The target is an O-methyltransferase from Actinomycetes.

Its sequence: MVEIGTGTGVSGIHLMRGMRHDGVLTTVDTEPDRQQLAREAYREAGFAANRSRFIPGAALDVLPRLTDGAYDLVFCDGDRLEYLDYLDESLRLLRPGGVVCFEGAFAQGRALDAAHQDPESLTLRELLRAVRDSTRLSPVLLPTDDGLLCAVRRP

The starting binder: DDDDDDDDDDDDDDDDDDDDDERRRRIVARIKEVVEERAKEASPGYRPFVEDNLETVYNLLDNQEISLDVLVVLYHKLKASADKLRSQ

Predicted starting complex, target first:
């Protein structure tokens, strides 16, 4: 599994709880200090260090180095302005039947309301449309507090 | 009355037939429950969008290409969000 946006480790803990014990979470963030906090949080939650791999760097520099078709899940919680670029990389990274997820897809409702014209809302509306119109994806929107947009890569 | 109940931690028989399919059905049922509960609690401006999306959610959950690990991750994310909203 791949996570974009390590943060302080909250999302990564949820991901690892769903993984088999032999699974590895690869997690990417520009902030090595946040990754250190996440590493400690994973240890305190009882996860062995070899179940996670921390990669510091800009996601769009790191993702191209990851293996084509090797991943079951790409979980995007990084810079929302980059979500369309994360979508393009996820189509390469996912195996058929793999899932890409985007945290915060509703932007507290702004992405659903065309009156909001800030760059983040515009990007999220374009993301929703790109996923819906793609012939390579089967979309679903899970009604989390800020929306979790998921899409299954078609065979 | 103190030993009339066979309170074993495990069954003596370990049925492994279709255990992944049964676990999958259980997690899918839990996801559906949280999605439906979330739809009922959605604000008026948000609710029609959530309700229109329910059939798509059910179709995703029936997709056998999605691994059990991914379904469990999705459940935990959805459940955590629902619990947070109730505590507000």
């Amino acid at each position: 599994m791949v996570e974009i946006g390590t943060g302080t480790g909250v999302s990564g803990i949820h991901l690892m709880r769903g993984m088999r014990h032999d699974g590895v979470l690869t997690t990417v963030d520009t902030e090595p200090d946040r990754q250190q906090l996440a590493r400690e949080a994973y240890r305190e939650a009882g996860f062995a260090a070899n179940r996670s791999r921390f990669i510091p760097g800009a996601a769009l520099d790191v993702l191209p180095r990851l293996t084509d078709g090797a991943y079951d899940l790409v979980f995007c919680d990084g810079d929302r302005l980059e979500y369309l670029d994360y979508l393009d990389e996820s189509l390469r990274l996912l195996r058929p039947g793999g899932v890409v997820c985007f945290e915060g897809a509703f932007a507290q409702g702004r992405a659903l309301d065309a009156a909001h014209q800030d760059p983040e809302s515009l990007t999220l509306r374009e993301l929703l449309r790109a996923v819906r119109d793609s012939t390579r994806l089967s979309p679903v929107l899970l009604p989390t507090d800020d929306g979790l947009l998921c899409a299954v890569r078609r065979p | 009355d103190d030993d009339d109940d066979d309170d074993d931690d495990d069954d003596d028989d370990d049925d492994d037939d279709d255990d992944d399919d049964e676990r999958r059905r259980r997690i899918v049922a839990r996801i559906k429950e949280v999605v439906e509960e979330r739809a009922k609690e959605a604000s008026p401006g948000y609710r029609p969008f959530v309700e229109d999306n329910l059939e798509t959610v059910y179709n995703l959950l029936d997709n056998q290409e999605i691994s059990l690990d991914v379904l469990v991750v999705l459940y935990h994310k959805l459940k955590a969000s629902a619990d947070k909203l109730r505590s507000q």

Nothing here is measured in a lab: every structure and every outcome is a computed prediction.

We begin with V35→Y + D69→L + S81→T in the binder. The predicted outcome, against the starting design, is a large loss. Originally, V35 rests on the target's P143, D69 hydrogen-bonds to its R20 backbone, and S81 to its D145. Leucine gives up a polar group and the other two add bulk, but with no reliable complex to inspect, we cannot assign blame.

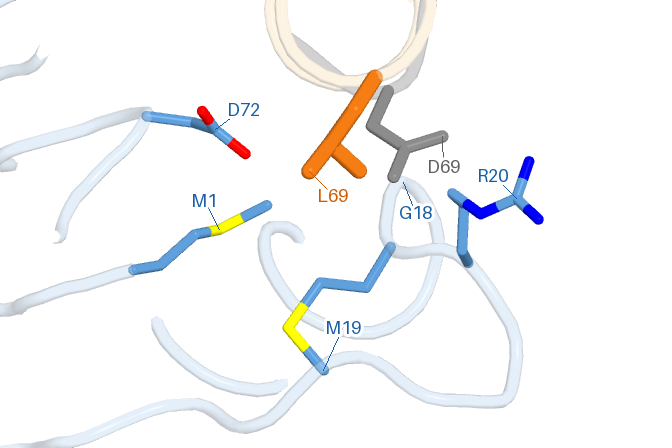
D69→L near target M19, R20 and D72, with the old side chain gray, the new one orange and target residues blue. These views use one predicted model apiece and draw its polar contacts as dashes; some don't hold up in repeat predictions, and the text doesn't count them.

After F49→Y + N53→Q + L60→M, all in the second helix, the binder is predicted to bind tighter. Y49 keeps target L112 but leaves F106 and L141, Q53 stays against L141 without the backbone hydrogen bond, and M60 keeps V140 but leaves V152. Thinner contacts hardly explain a gain, but this becomes the parent, the design we build on.

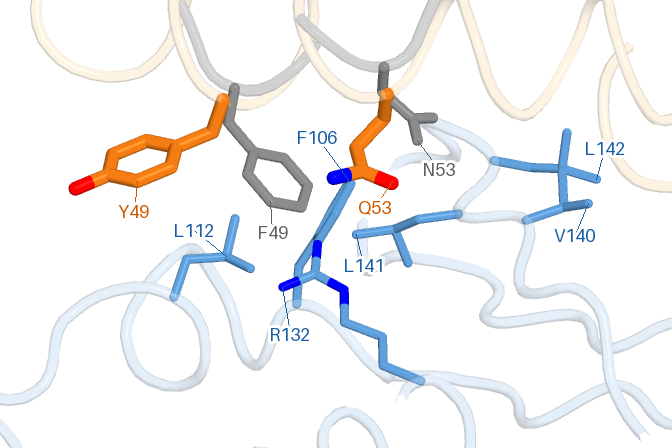
F49→Y and N53→Q with target F106, L112, V140 and L141.

Y49→T + D69→E + V70→S + V72→A: predicted binding deteriorates sharply versus the parent. No trustworthy arrangement emerges. In the parent, D69 forms a salt bridge with target R20, while Y49 covers target L112, V70 meets L73 and V99, and V72 meets G18. Shrinking those three side chains plausibly removes too much nonpolar surface.

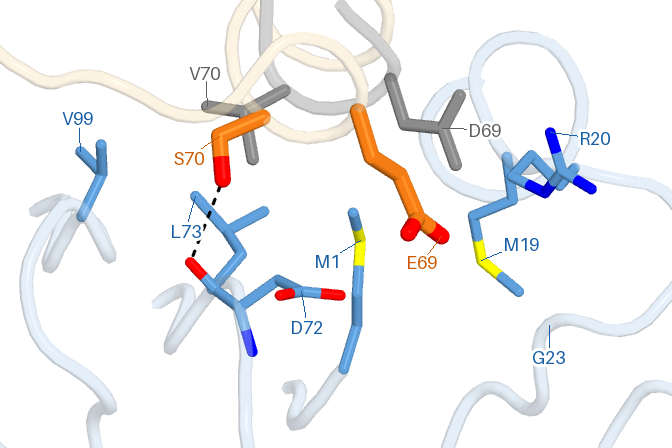
D69→E and V70→S with target R20, D72, L73 and V99.

Seemingly, the Y46→K + Y49→L + L78→F variant's predicted affinity is far lower than the parent's. Again, the binder finds no convincing placement. Both tyrosine rings leave the target's greasy F106 and L112 patch, one replaced by a charge, and phenylalanine may crowd the spot beside target L142.

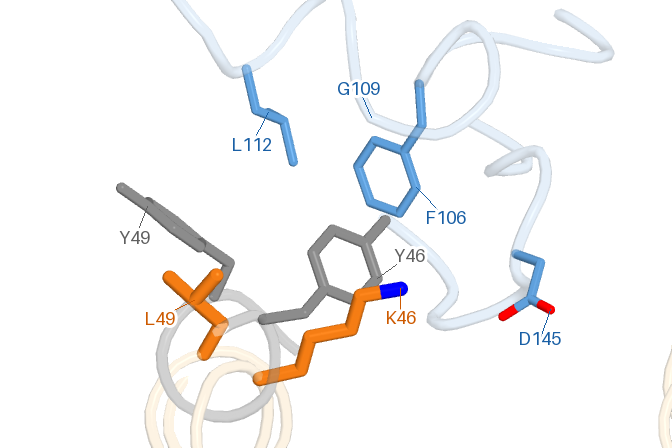
Y46→K and Y49→L with target F106 and L112.

For E33→V + E65→P + D83→E, the computed result is a loss. Positions 33 and 83 make no lasting contact either way, and loop residue 65 only grazes target G97. Nearby, binder D69 loses target M19 and its hydrogen bond to R20. Proline may reshape the loop, though new contacts elsewhere cloud that reading.

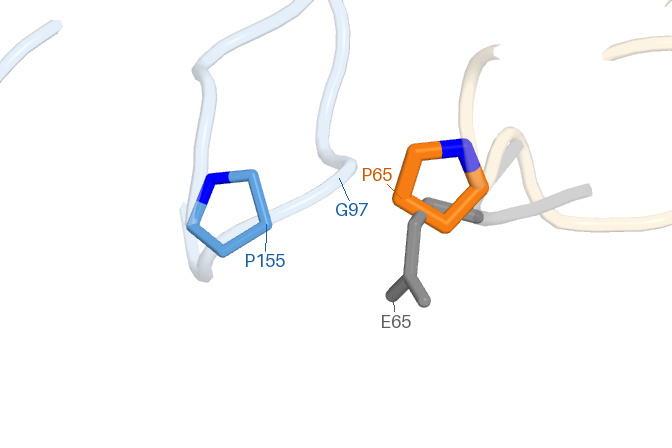
E65→P with target G97 and P155.

After R38→N + G45→A + L85→M, the binder is expected to hold more tightly. N38 preserves arginine's hydrogen bond to the target's P143 backbone, M85 lies against D145 as leucine did, and A45 now brushes L112. Binder Q53 also gains a hydrogen bond to the target's L141 backbone, which may help. All three substitutions carry forward.

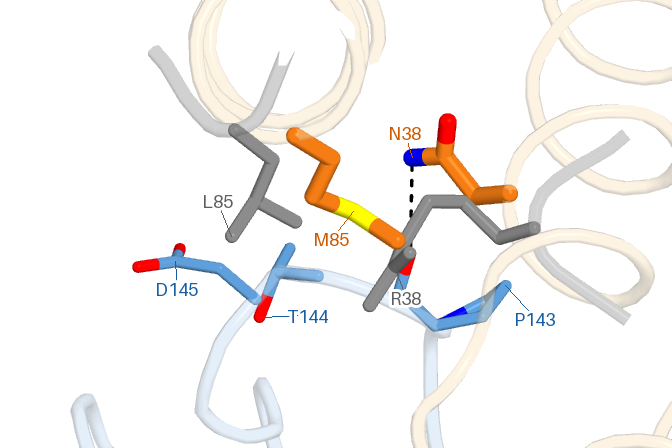
R38→N and L85→M with target P143, T144 and D145.

V35→K + Y49→G + I66→M + L78→F: modelled binding falls far below the parent's. The model cannot settle on a complex. The parent's residues here all cover nonpolar parts of the target: V35 on P143, Y49 on L112, I66 on V99 and V152, and L78 on L142 and P143. A charge, a missing side chain or a poor fit could each be costly.

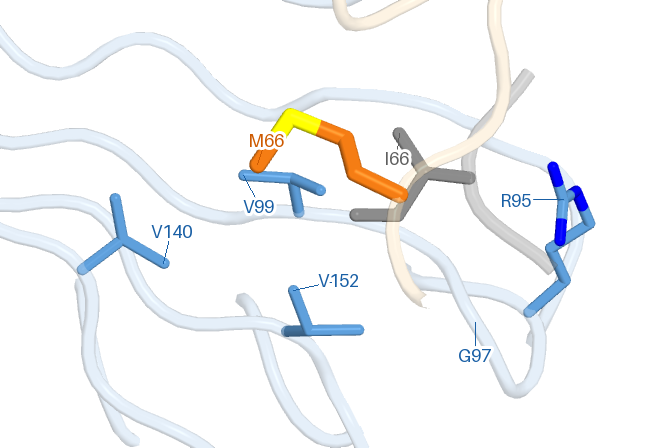
I66→M with target V99, V140 and V152.

With Y49→W + L74→P + K77→R, predicted affinity is much lower, and the binder's placement is uncertain. In the parent, Y49 touches target L112, L74 touches L142, and K77 lies along H14 and F75 while pairing with E103. Proline inside the third helix is a natural suspect, since it breaks helical hydrogen bonding, but it is not tested alone.

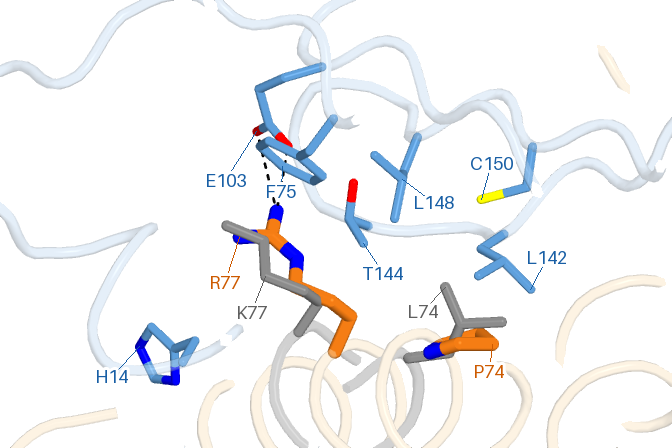
K77→R and L74→P with target H14, F75, E103 and L142.

The predicted outcome for D9→I + Y46→L + E65→D + K84→R is a gain over the parent. L46 stays on target F106 and reaches D146, giving up L112 and a hydrogen bond to the D145 backbone. D65 keeps the backbone hydrogen bond to target R95, R84 keeps the salt bridge to D145, and residue 9 has no steady partner. So leucine can serve beside F106, although the source of the gain is unclear. This is our new parent.

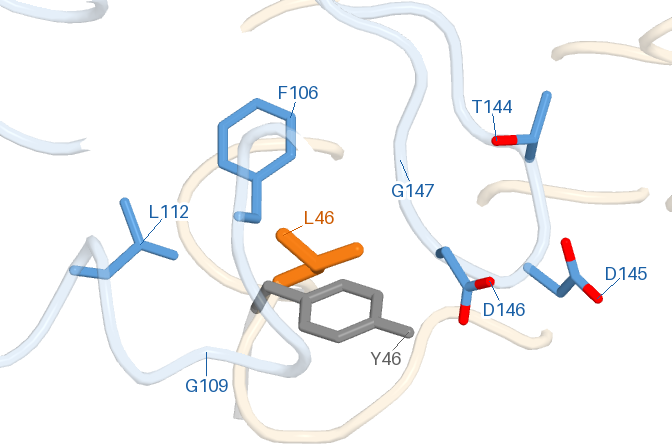
Y46→L with target F106, L112, D145 and D146.

After L61→F + V72→K + S81→A, the binder is predicted to bind more loosely. F61 newly reaches target L142, K72 stays over G18, and A81 keeps T144 but loses serine's hydrogen bonds to D145. Meanwhile, binder Q53 and T56 lose their packing against target L141 and V140. Perhaps the added ring disturbs how the second helix sits on that strand.

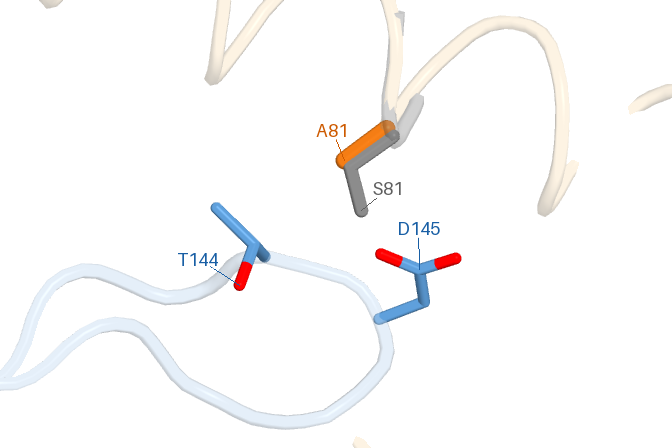
S81→A with target T144 and D145.

N38→R + D65→L + K77→L: predicted binding drops steeply versus the parent. R38 adds a salt bridge to target D145, and L65 trades the R95 hydrogen bond for contact with V152. L77 meets target L15 and F75, losing lysine's polar links to S11 and E103. Binder Q53, T56 and V57 all lose contacts along target V140 to L142, which may outweigh the additions.

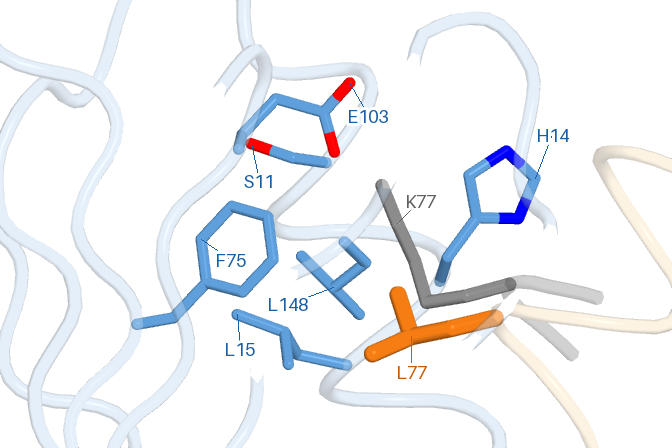
K77→L with target S11, H14, L15, F75 and E103.

The T56→E + V57→T + L78→I variant's computed affinity is far below the parent's. T56 and V57 had covered the target's V140 and L142. Now E56 merely skims P139, T57 hydrogen-bonds to the L141 backbone while binder Q53 loses that bond, and I78 shifts from P143 to L142. The likely lesson is that greater polarity poorly suits these hydrophobic strand residues.

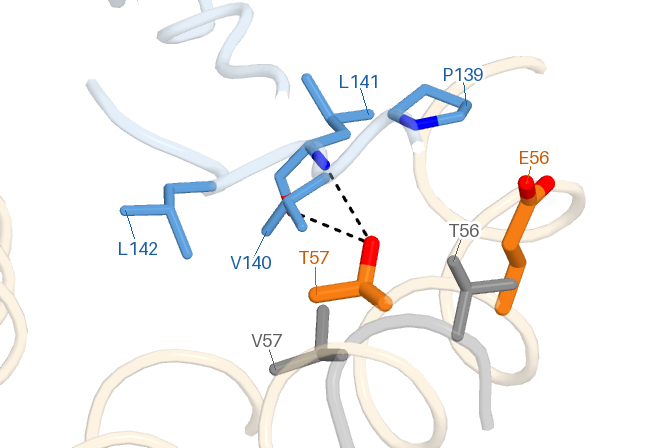
V57→T and T56→E with target P139, V140, L141 and L142.

For A45→L + I66→T + V73→I, the prediction is a loss against the parent. L45 remains peripheral, and binder I73 keeps valine's target partners, M1, L15, G18 and L73. The smaller, more polar T66 only skirts target V99 and V152, where isoleucine nestled. That may be the cost, along with binder Q53 again losing its hydrogen bond.

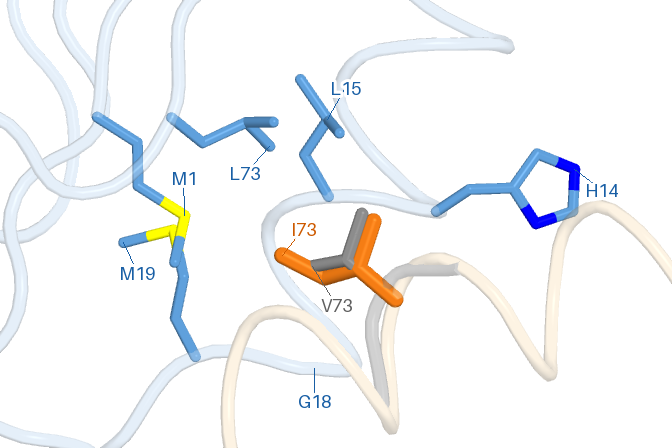
V73→I with target M1, L15, G18 and L73.

After D8→A + D20→E + V72→K + K77→L, the binder is expected to bind tighter, and we keep all four. Positions 8 and 20 have no steady target partner, and K72 stays over target G18. L77 retains target H14 and F75 without the links to S11 and E103, suggesting that nonpolar contact suffices there. Both K72 and L77 appeared in losing variants, so a group's result is no verdict on each member.

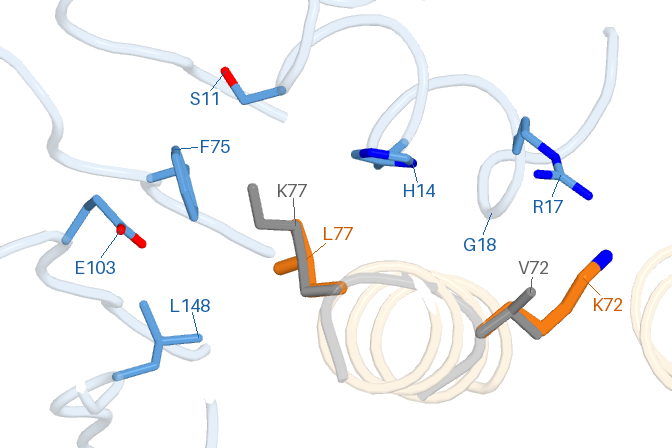
K77→L and V72→K with target H14, G18, F75 and E103.

D16→E + A39→I + S81→A: predicted binding improves over the parent. Residue 16 makes no stable contact. I39 presses against target P143, which alanine scarcely reached, and binder Y49 picks up target F106. A81 again keeps T144 while shedding the hydrogen bonds to D145. Fuller coverage of the proline is a plausible reason for the gain, and these substitutions stay.

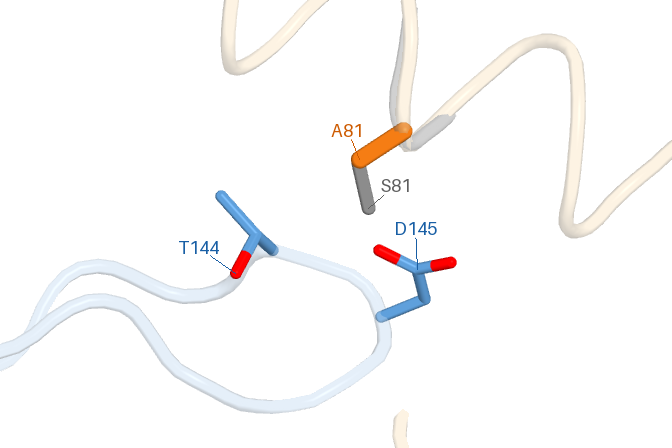
S81→A with target T144 and D145.

That variant is the best overall, with a confidently modelled interface and far better predicted binding than the start.

Its sequence: DDDDDDDAIDDDDDDEDDDEDERRRRIVARIKEVVEENIKEASPALRPYVEDQLETVYNMLDNQDISLDVLKVLYHLLKAAADRMRSQ

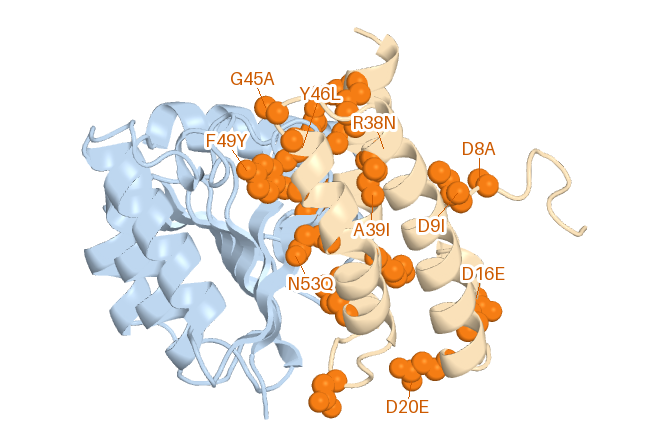
The final complex, with the target pale blue, the binder pale orange and side chains that differ from the start as orange spheres.

So what does this target want? The predictions favor broad nonpolar coverage of its V140 to P143 stretch. Binder V35, I39, V50 and L78 surround P143, while T56, V57 and L74 cover V140 and L142. The amides N38 and Q53 hydrogen-bond to the target backbone at P143 and L141.

Around that center, they favor leucine at binder 46 and tyrosine at 49 for the target's F106 and L112 patch. Binder M60, I66 and V70 supply hydrophobic contact around target V99 and V152, and binder V73 and L77 do so around target L15 and F75. Charges suit the edges, with binder D69 facing target R20 and binder R84 facing target D145. Polar side chains at binder 77 and 81 appear dispensable.

The predictions discourage added polarity at binder 56, 57, 66 and 70, proline at 65 or 74, extra bulk at 35, 61 or 78, and replacing Y49. Every substitution came in a group, so these remain inferences. Above all, they favor keeping the second helix seated on the target's V140 to L142 strand, even over gaining a salt bridge elsewhere.